A computed substitution series for a two-helix minibinder against an Acinetobacter DUF2059 domain-containing protein

The target is a DUF2059 domain-containing protein from Acinetobacter, and the binder is a 66-residue minibinder. The site is built mostly from helices. Leucine, isoleucine, valine and methionine side chains give it a greasy surface, but glutamines, threonines, serines and tyrosines are scattered among them. The chemical problem is therefore twofold: a binder must cover the apolar surface closely, and it must not leave the polar groups without partners. Structures and binding effects alike are computed here; plausible as they may be, none has been measured. Each variant below is built on the best design so far and replaces it only if it is predicted to bind better.

Target sequence: MKKITLTFALLLSSHVTFAASATPQQVEKLFTVTQVESLAAQTLLQLKPQLQQQAEIAIQYRLQKSQLNSQEQAVARQLAEQMYQTSLNSMSWSTLKPLYIQAYQDTFSAQEIQAQIKFYESEVGQSILNKSPALALRMSQITNQRLAELLKQAGQDFAPIEQQLKQLEKK

Starting binder sequence: MSKEERREQLRLLMEFMAEQVVHVLFVIPPGGPFPNGKTLTKVRRKLAPKLADKWEKIYDKLLDDL

In silico complex, binder last:
Amino acid sequence: MKKITLTFALLLSSHVTFAASATPQQVEKLFTVTQVESLAAQTLLQLKPQLQQQAEIAIQYRLQKSQLNSQEQAVARQLAEQMYQTSLNSMSWSTLKPLYIQAYQDTFSAQEIQAQIKFYESEVGQSILNKSPALALRMSQITNQRLAELLKQAGQDFAPIEQQLKQLEKK
Amino acid sequence: MSKEERREQLRLLMEFMAEQVVHVLFVIPPGGPFPNGKTLTKVRRKLAPKLADKWEKIYDKLLDDL
Repeated sequence: MKKITLTFALLLSSHVTFAASATPQQVEKLFTVTQVESLAAQTLLQLKPQLQQQAEIAIQYRLQKSQLNSQEQAVARQLAEQMYQTSLNSMSWSTLKPLYIQAYQDTFSAQEIQAQIKFYESEVGQSILNKSPALALRMSQITNQRLAELLKQAGQDFAPIEQQLKQLEKK
Repeated sequence: MSKEERREQLRLLMEFMAEQVVHVLFVIPPGGPFPNGKTLTKVRRKLAPKLADKWEKIYDKLLDDL
């Protein structure tokens, strides 16, 4: 296997000598410089308001109501908290890290990963990193807010919701 | 709508919500793979159904008392 990798690399070198694939170690260095593990944990914590809204939507849908009473809101809070805890457990760093590595390797060359490392070591790069969770969260909130409006407009007719959800995903 | 149909619609809603959580976690890494549609879609389809299944079980347990 390692010898096959070397032979394959030599064949690729005859066609694309400057575009080497990133190693897991290079991607891991990027994760260290960017503190992506901490950013992922911070983002999950910042998702709690969205999980509350999602839990309310799920209960509104179950009960066919647009307004929840205080007892129903208390169940929504319990659901949201458990949704958060399962997200923490299901999206642990040990789960995310290999998927992040694969995503970066599928997307960037070794040369591009090294350029990102250099940029994110800078003061401006660090400032951008600190703002990334808020931006990603805002995009998700806009989508979730649109879902809540579609469910309210649908009233008790849920038949077209699947198609509407797929439309939101495309955009 | 029958109970079975409502159950399927709830499951689809849970999957959509779980996909949003997975999506956010895969667009926050710097220079991340968004909008790399193929990679992001593959990860969402791998992780979101599993998370939604867990959420649905919690939902059922909590709503049994309502």

In the starting model, binder helix 1 and helix 2 both lie against the target, and the loop between them (roughly residues 28 to 36) reaches target residues such as Leu39, Tyr100 and Tyr104.

The first variant, M17D/Q20H, changes two helix 1 positions. Met17 packs against target Gln54 and Ile57, while Gln20 only grazes its surroundings, among them Gln50 and Asn144. Predicted affinity stays level, and the starting design is retained. Asp17 now hydrogen-bonds to Gln54, and His20 rests on Asn144. A plausible reading is that the new polar contact offsets the apolar one lost at Ile57.

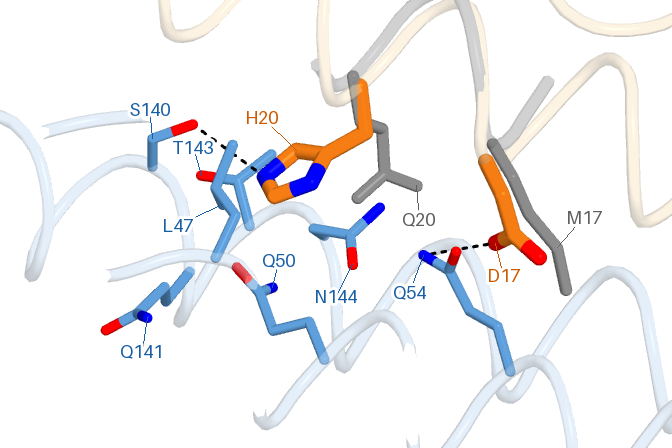
M17D and Q20H beside target Gln54 and Asn144, with old side chains in gray, new ones in orange and target residues in blue. These views use one predicted model apiece and draw its polar contacts as dashes; some don't hold up in repeat predictions, and the text doesn't count them.

The variant F16Y/L25F/P30V touches helix 1 twice and the loop once. Phe16 packs on target Thr143, Leu147, Leu165 and Leu168. Leu25 sits among Ala40, Thr43, Leu44 and Met91, and its backbone hydrogen-bonds to Tyr100. Pro30 meets Thr34, Tyr120 and Leu129. Computed binding neither rises nor falls, so nothing is carried forward. The binder shifts in its pose: Tyr16 keeps only Leu147, Phe25 gives up Thr43 but gains Leu96, and Val30 moves to Leu30 and Tyr104. All three replacements remain largely apolar, which may be why the exchange is neutral.

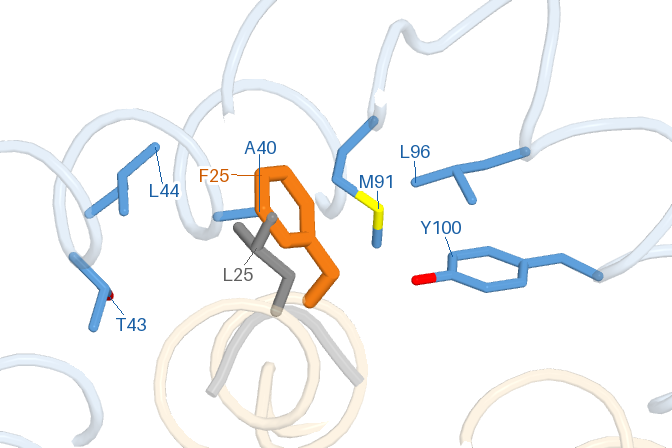
L25F among target Ala40, Leu44, Met91 and Leu96.

R6L/V27A comes next, both in helix 1. Arg6 packs on target Gln64, and Val27 makes only slight contact with Ala136. The variant ranks about even with the best design so far, which stays in place. Leu6 turns to Tyr61 and Arg62, whereas Ala27 has no steady target contact. Since neither original residue touches much, little is probably at stake at either position.

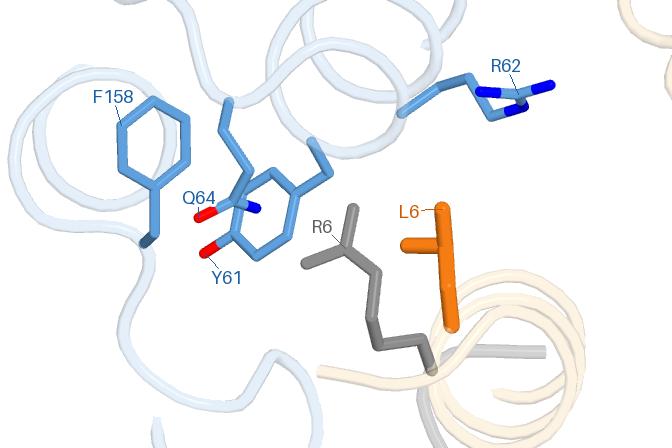
R6L near target Tyr61, Arg62 and Gln64.

In Q20F/L51I, the first substitution lies in helix 1, where Gln20 has only loose contacts, and the second in helix 2, where Leu51 packs on target Thr86. The prediction shows no real change, and the design is not updated. Phe20 settles on Leu47 and Thr143, and Ile51 on Met91. Ile51 is as apolar as the leucine it replaces, so a neutral result there is unsurprising; the added ring at position 20 brings no visible benefit.

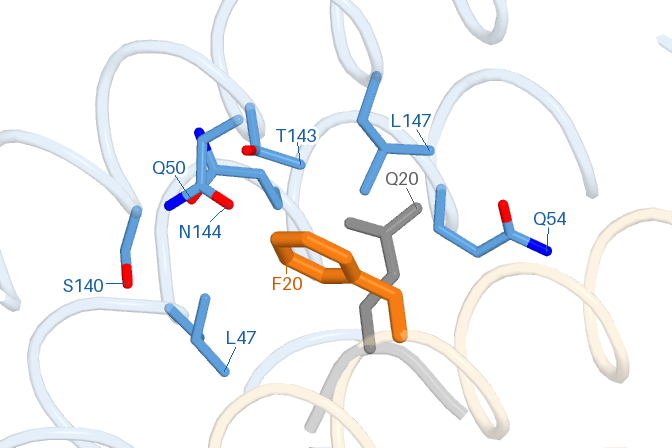
Q20F beside target Leu47 and Thr143.

I28T/L51F returns to position 51 and adds a loop substitution. Ile28 packs on target Leu39 and Thr43; Leu51 packs on Thr86. This variant comes out behind in the prediction and is dropped. Thr28 is left with faint contacts to Leu39, Thr43 and Ala136, while Phe51 reaches Ser87, Ser90 and Met91. The likelier weakness is threonine's smaller apolar surface against Leu39, though the pair is not separated.

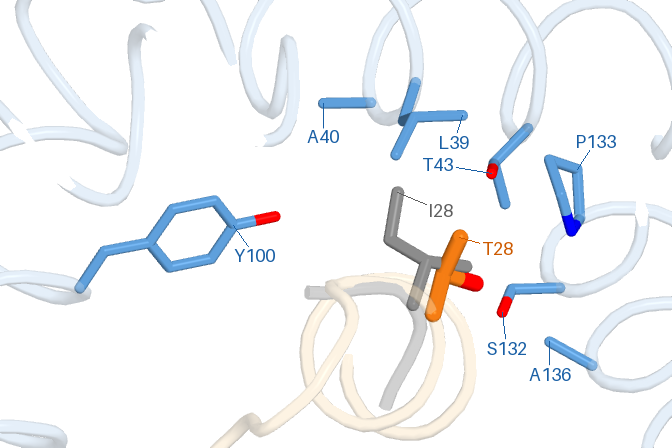
I28T near target Leu39, Thr43 and Ala136.

L12E/P33D puts two acids at the interface. Leu12, in helix 1, packs on target Glu162, and Pro33, in the loop, on Ala103. Predicted affinity is essentially unchanged, and both substitutions are left behind. Glu12 retains only a light touch on Leu165, and Asp33 one on Phe108. Binder Phe34 now covers Ala103, which may make up for the loss of Pro33.

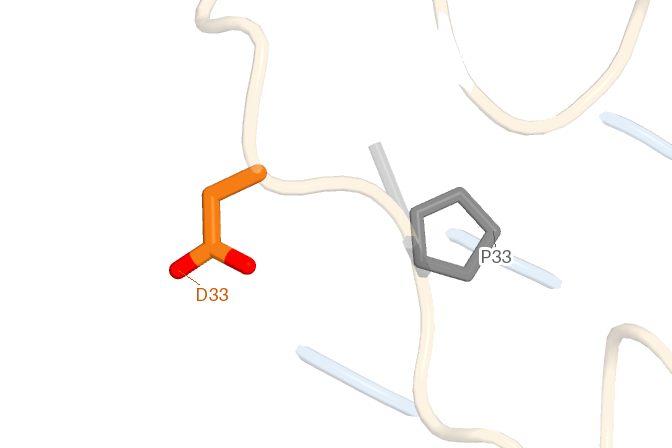
P33D, with the old binder laid onto the new pose and no target residue close enough to be drawn.

L25I/L51R pairs a subtle change with a drastic one. Leu25 fills the pocket formed by target Ala40, Thr43, Leu44 and Met91, with its backbone bonded to Tyr100; Leu51 packs on Thr86. The variant ranks far worse and is rejected. The model no longer places the binder with confidence, so there are no new contacts to interpret. Arginine's charge in a largely apolar interface is a reasonable suspect, but the share owed to L25I is unknown.

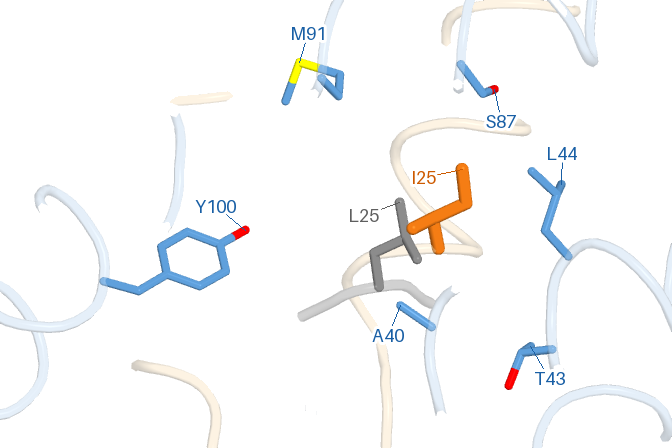
L25I in the region of target Ala40, Thr43, Leu44 and Met91.

I28Q/W55A alters the loop and helix 2. Ile28 packs on target Leu39 and Thr43. Trp55 packs on Leu51 and Met83, and hydrogen-bonds to Thr86 and to the backbone of Met83. The pair is expected to hurt binding badly, and the best design so far stands. Gln28 merely brushes Tyr104, and Ala55 keeps Met83 alone. Both substitutions remove apolar surface, and W55A also removes two hydrogen bonds; which costs more cannot be told.

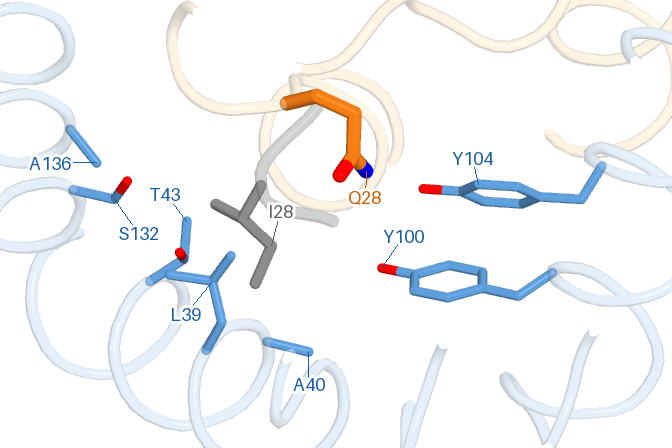
I28Q near target Leu39, Thr43 and Tyr104.

V21A/L25A shortens two helix 1 side chains. Val21 packs on target Leu47, and Leu25 holds the contacts already described. Computed binding drops sharply, and neither alanine is kept. Ala21 still meets Leu47, but Ala25 loses Ala40 and Thr43, the pose shifts, and binder Phe26 lets go of Leu96. Alanine is probably too small to fill the space that leucine occupies at position 25.

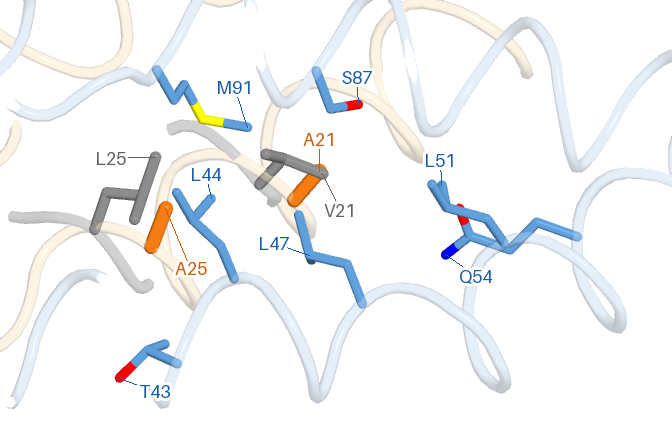
V21A and L25A beside target Thr43, Leu44, Leu47 and Met91.

F16I/I58Y swaps an aromatic for an aliphatic residue in helix 1 and does the reverse in helix 2. Phe16 packs on target Thr143, Leu147, Leu165 and Leu168; Ile58 packs on Gln82. The outcome is a tie, with no update. Ile16 contacts Leu151 and Leu165, and Tyr58 stays on Gln82. Position 16 remains apolar, which may suffice among these leucines.

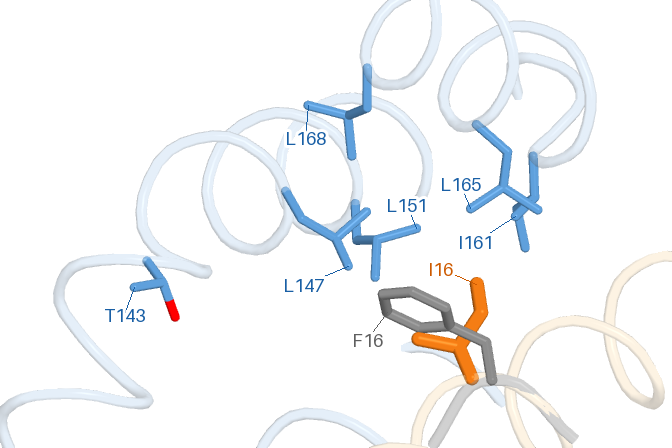
F16I among target Leu147, Leu151, Leu165 and Leu168.

P30M/N36F changes two loop residues. Pro30 packs on target Thr34, Tyr120 and Leu129, and its backbone bonds to Tyr104; Asn36 hydrogen-bonds to Thr107. The variant falls behind the best design so far and is discarded. Met30 moves to Tyr104 and Phe108, with a backbone hydrogen bond to Tyr120, and Phe36 packs on Thr107 and Phe108. The lost side-chain hydrogen bond to Thr107 may contribute, although P30M could matter as well.

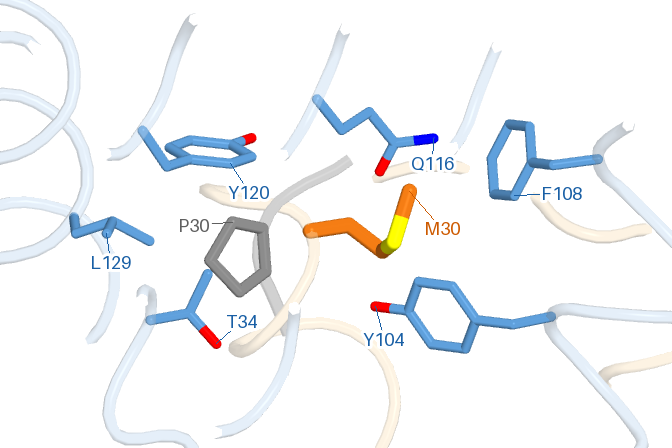
P30M near target Thr34, Tyr104, Phe108 and Tyr120.

F16Y/P29T combines a helix 1 substitution with one in the loop. Phe16 has the leucine contacts given above, and Pro29 packs on target Val36 and Tyr100. Predicted affinity rises, and this variant becomes the best design so far. Tyr16 keeps Leu147, Leu165 and Leu168 and adds Glu169. Thr29 packs on Tyr100 and Tyr104 and hydrogen-bonds to Tyr104. That new bond is an attractive explanation, but the two substitutions are never tested apart.

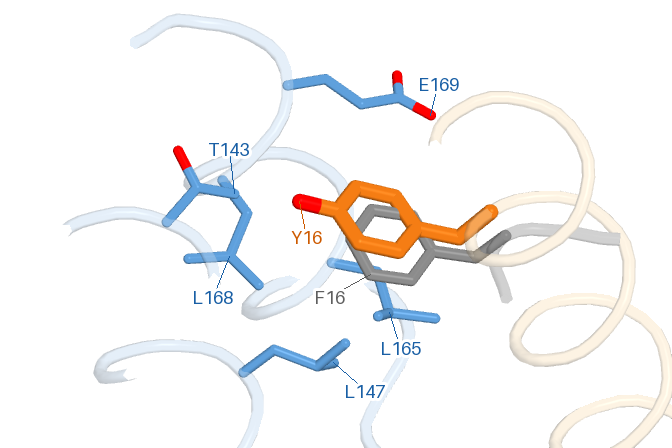
F16Y beside target Leu147, Leu165, Leu168 and Glu169.

L13E/T39E/I58V starts from that updated design. Leu13, in helix 1, packs on target Gln54, Leu151, Ile161 and Leu165. In helix 2, Thr39 packs on Ala103, and Ile58 on Leu79, Gln82 and Thr86. The variant holds level, so the design is unchanged. Glu13 exchanges its apolar contacts for packing and a hydrogen bond with Tyr61, Glu39 sits near the like charge of Asp106, and Val58 keeps only Gln82. The new bond at Tyr61 may balance some of the losses.

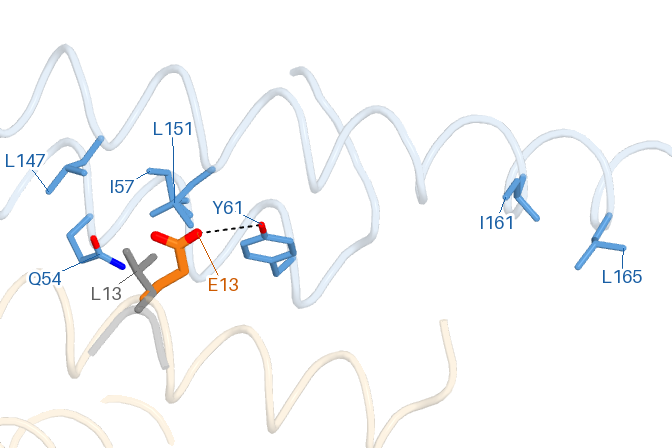
L13E near target Gln54, Tyr61, Leu151 and Ile161.

V24T/I28V/W55Y spans helix 1, the loop and helix 2. Val24 packs on target Thr43 and Ile28 on Leu39. Trp55 packs on Leu51, Met83 and Thr86, with hydrogen bonds to Ser87 and the backbone of Met83. The triple variant comes out ahead in the prediction and is carried forward. Thr24 now touches both Thr43 and Leu47, and Val28 both Leu39 and Leu137. Tyr55 retains Met83 and the bond to Ser87 but loses the rest. Tyrosine stays aromatic and able to hydrogen-bond, which may limit the cost of its smaller size; the contacts do not show which substitution brings the gain.

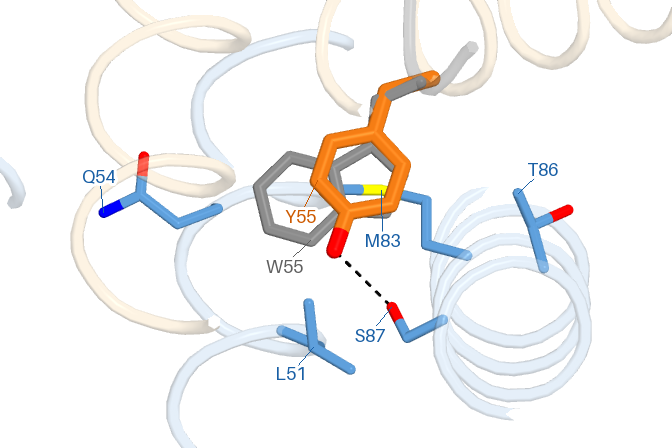
W55Y beside target Leu51, Met83, Thr86 and Ser87.

L25V/L40F revisits the helix 1 pocket. Leu25 now packs on target Ala40, Thr43, Leu44, Met91 and Leu96, with its backbone bonded to Tyr100, while Leu40 in helix 2 has no steady target contact. This variant is predicted to bind less well and is set aside. Val25 loses Thr43, Leu96 and the backbone bond; Phe40 still touches nothing steadily. The shorter valine probably fills the pocket less well, though an indirect effect of L40F is possible.

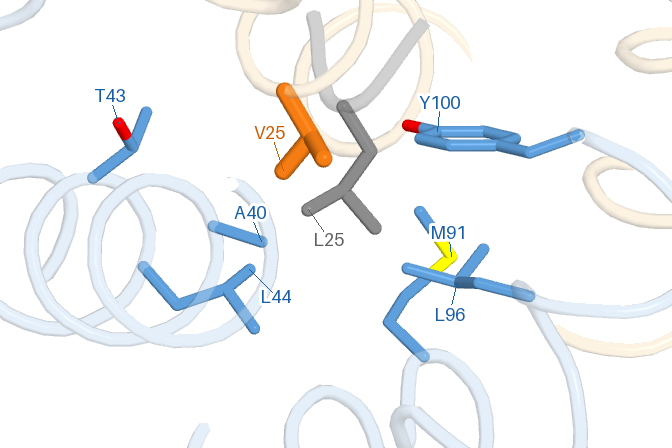
L25V among target Ala40, Thr43, Leu44, Met91 and Leu96.

R6Q/L25V/V28T repeats L25V in other company. Arg6 packs on target Gln64, Leu25 fills the same pocket, and Val28 packs on Leu39 and Leu137. Computed binding goes down, and the best design so far remains. Gln6 has no steady contact, Val25 again lacks Thr43 and Leu96 but keeps its backbone bond to Tyr100, and Thr28 trades Leu137 for Thr43. Lost apolar contact at positions 25 and 28 is the likeliest cause, with the shares unresolved.

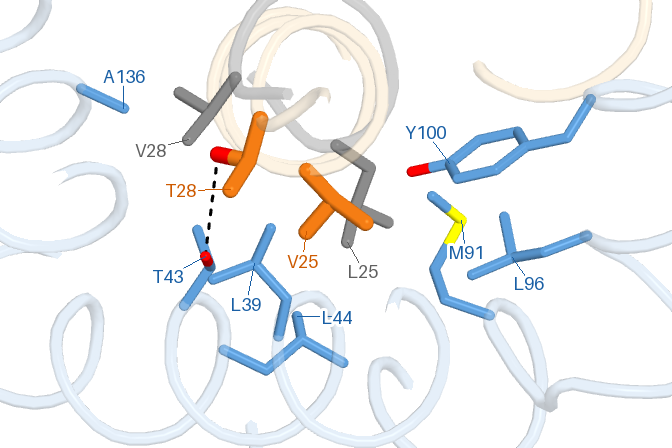
L25V and V28T near target Leu39, Thr43, Met91 and Leu96.

The overall best is therefore the design carrying F16Y/P29T and V24T/I28V/W55Y. It is predicted to bind better than the starting design, and its modelled interface is confident.

Final binder sequence: MSKEERREQLRLLMEYMAEQVVHTLFVVTPGGPFPNGKTLTKVRRKLAPKLADKYEKIYDKLLDDL

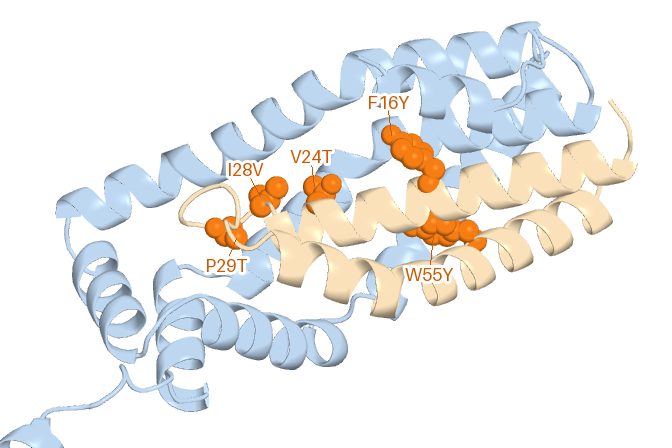
The whole final complex, with the target in pale blue, the binder in pale orange and the side chains that differ from the start as orange spheres.

Taken together, the predictions favor a binder that fills the target's apolar pockets and adds polar groups where a partner waits. Position 25 gives the most consistent lesson: it wants leucine, since every variant with alanine, valine or isoleucine there falls behind, always alongside other substitutions, while phenylalanine appears only in a neutral combination. Position 28 favors a branched apolar side chain, valine or isoleucine, against Leu39; threonine and glutamine appear only in losing variants. Position 55 suits an aromatic residue that can hydrogen-bond, tyrosine or tryptophan, and alanine is best avoided. Position 16 accepts tyrosine, phenylalanine or isoleucine beside the target's leucines. Threonine at 29, facing Tyr104, and at 24, facing Thr43 and Leu47, belongs to winning combinations, though neither is proven alone. At position 51, isoleucine is tolerated, while arginine is a risk. Keeping Asn36 for Thr107 is prudent. Positions 6, 12, 20, 33 and 58 look more forgiving, so changes there are expected to matter less than a well-filled pocket around Leu25.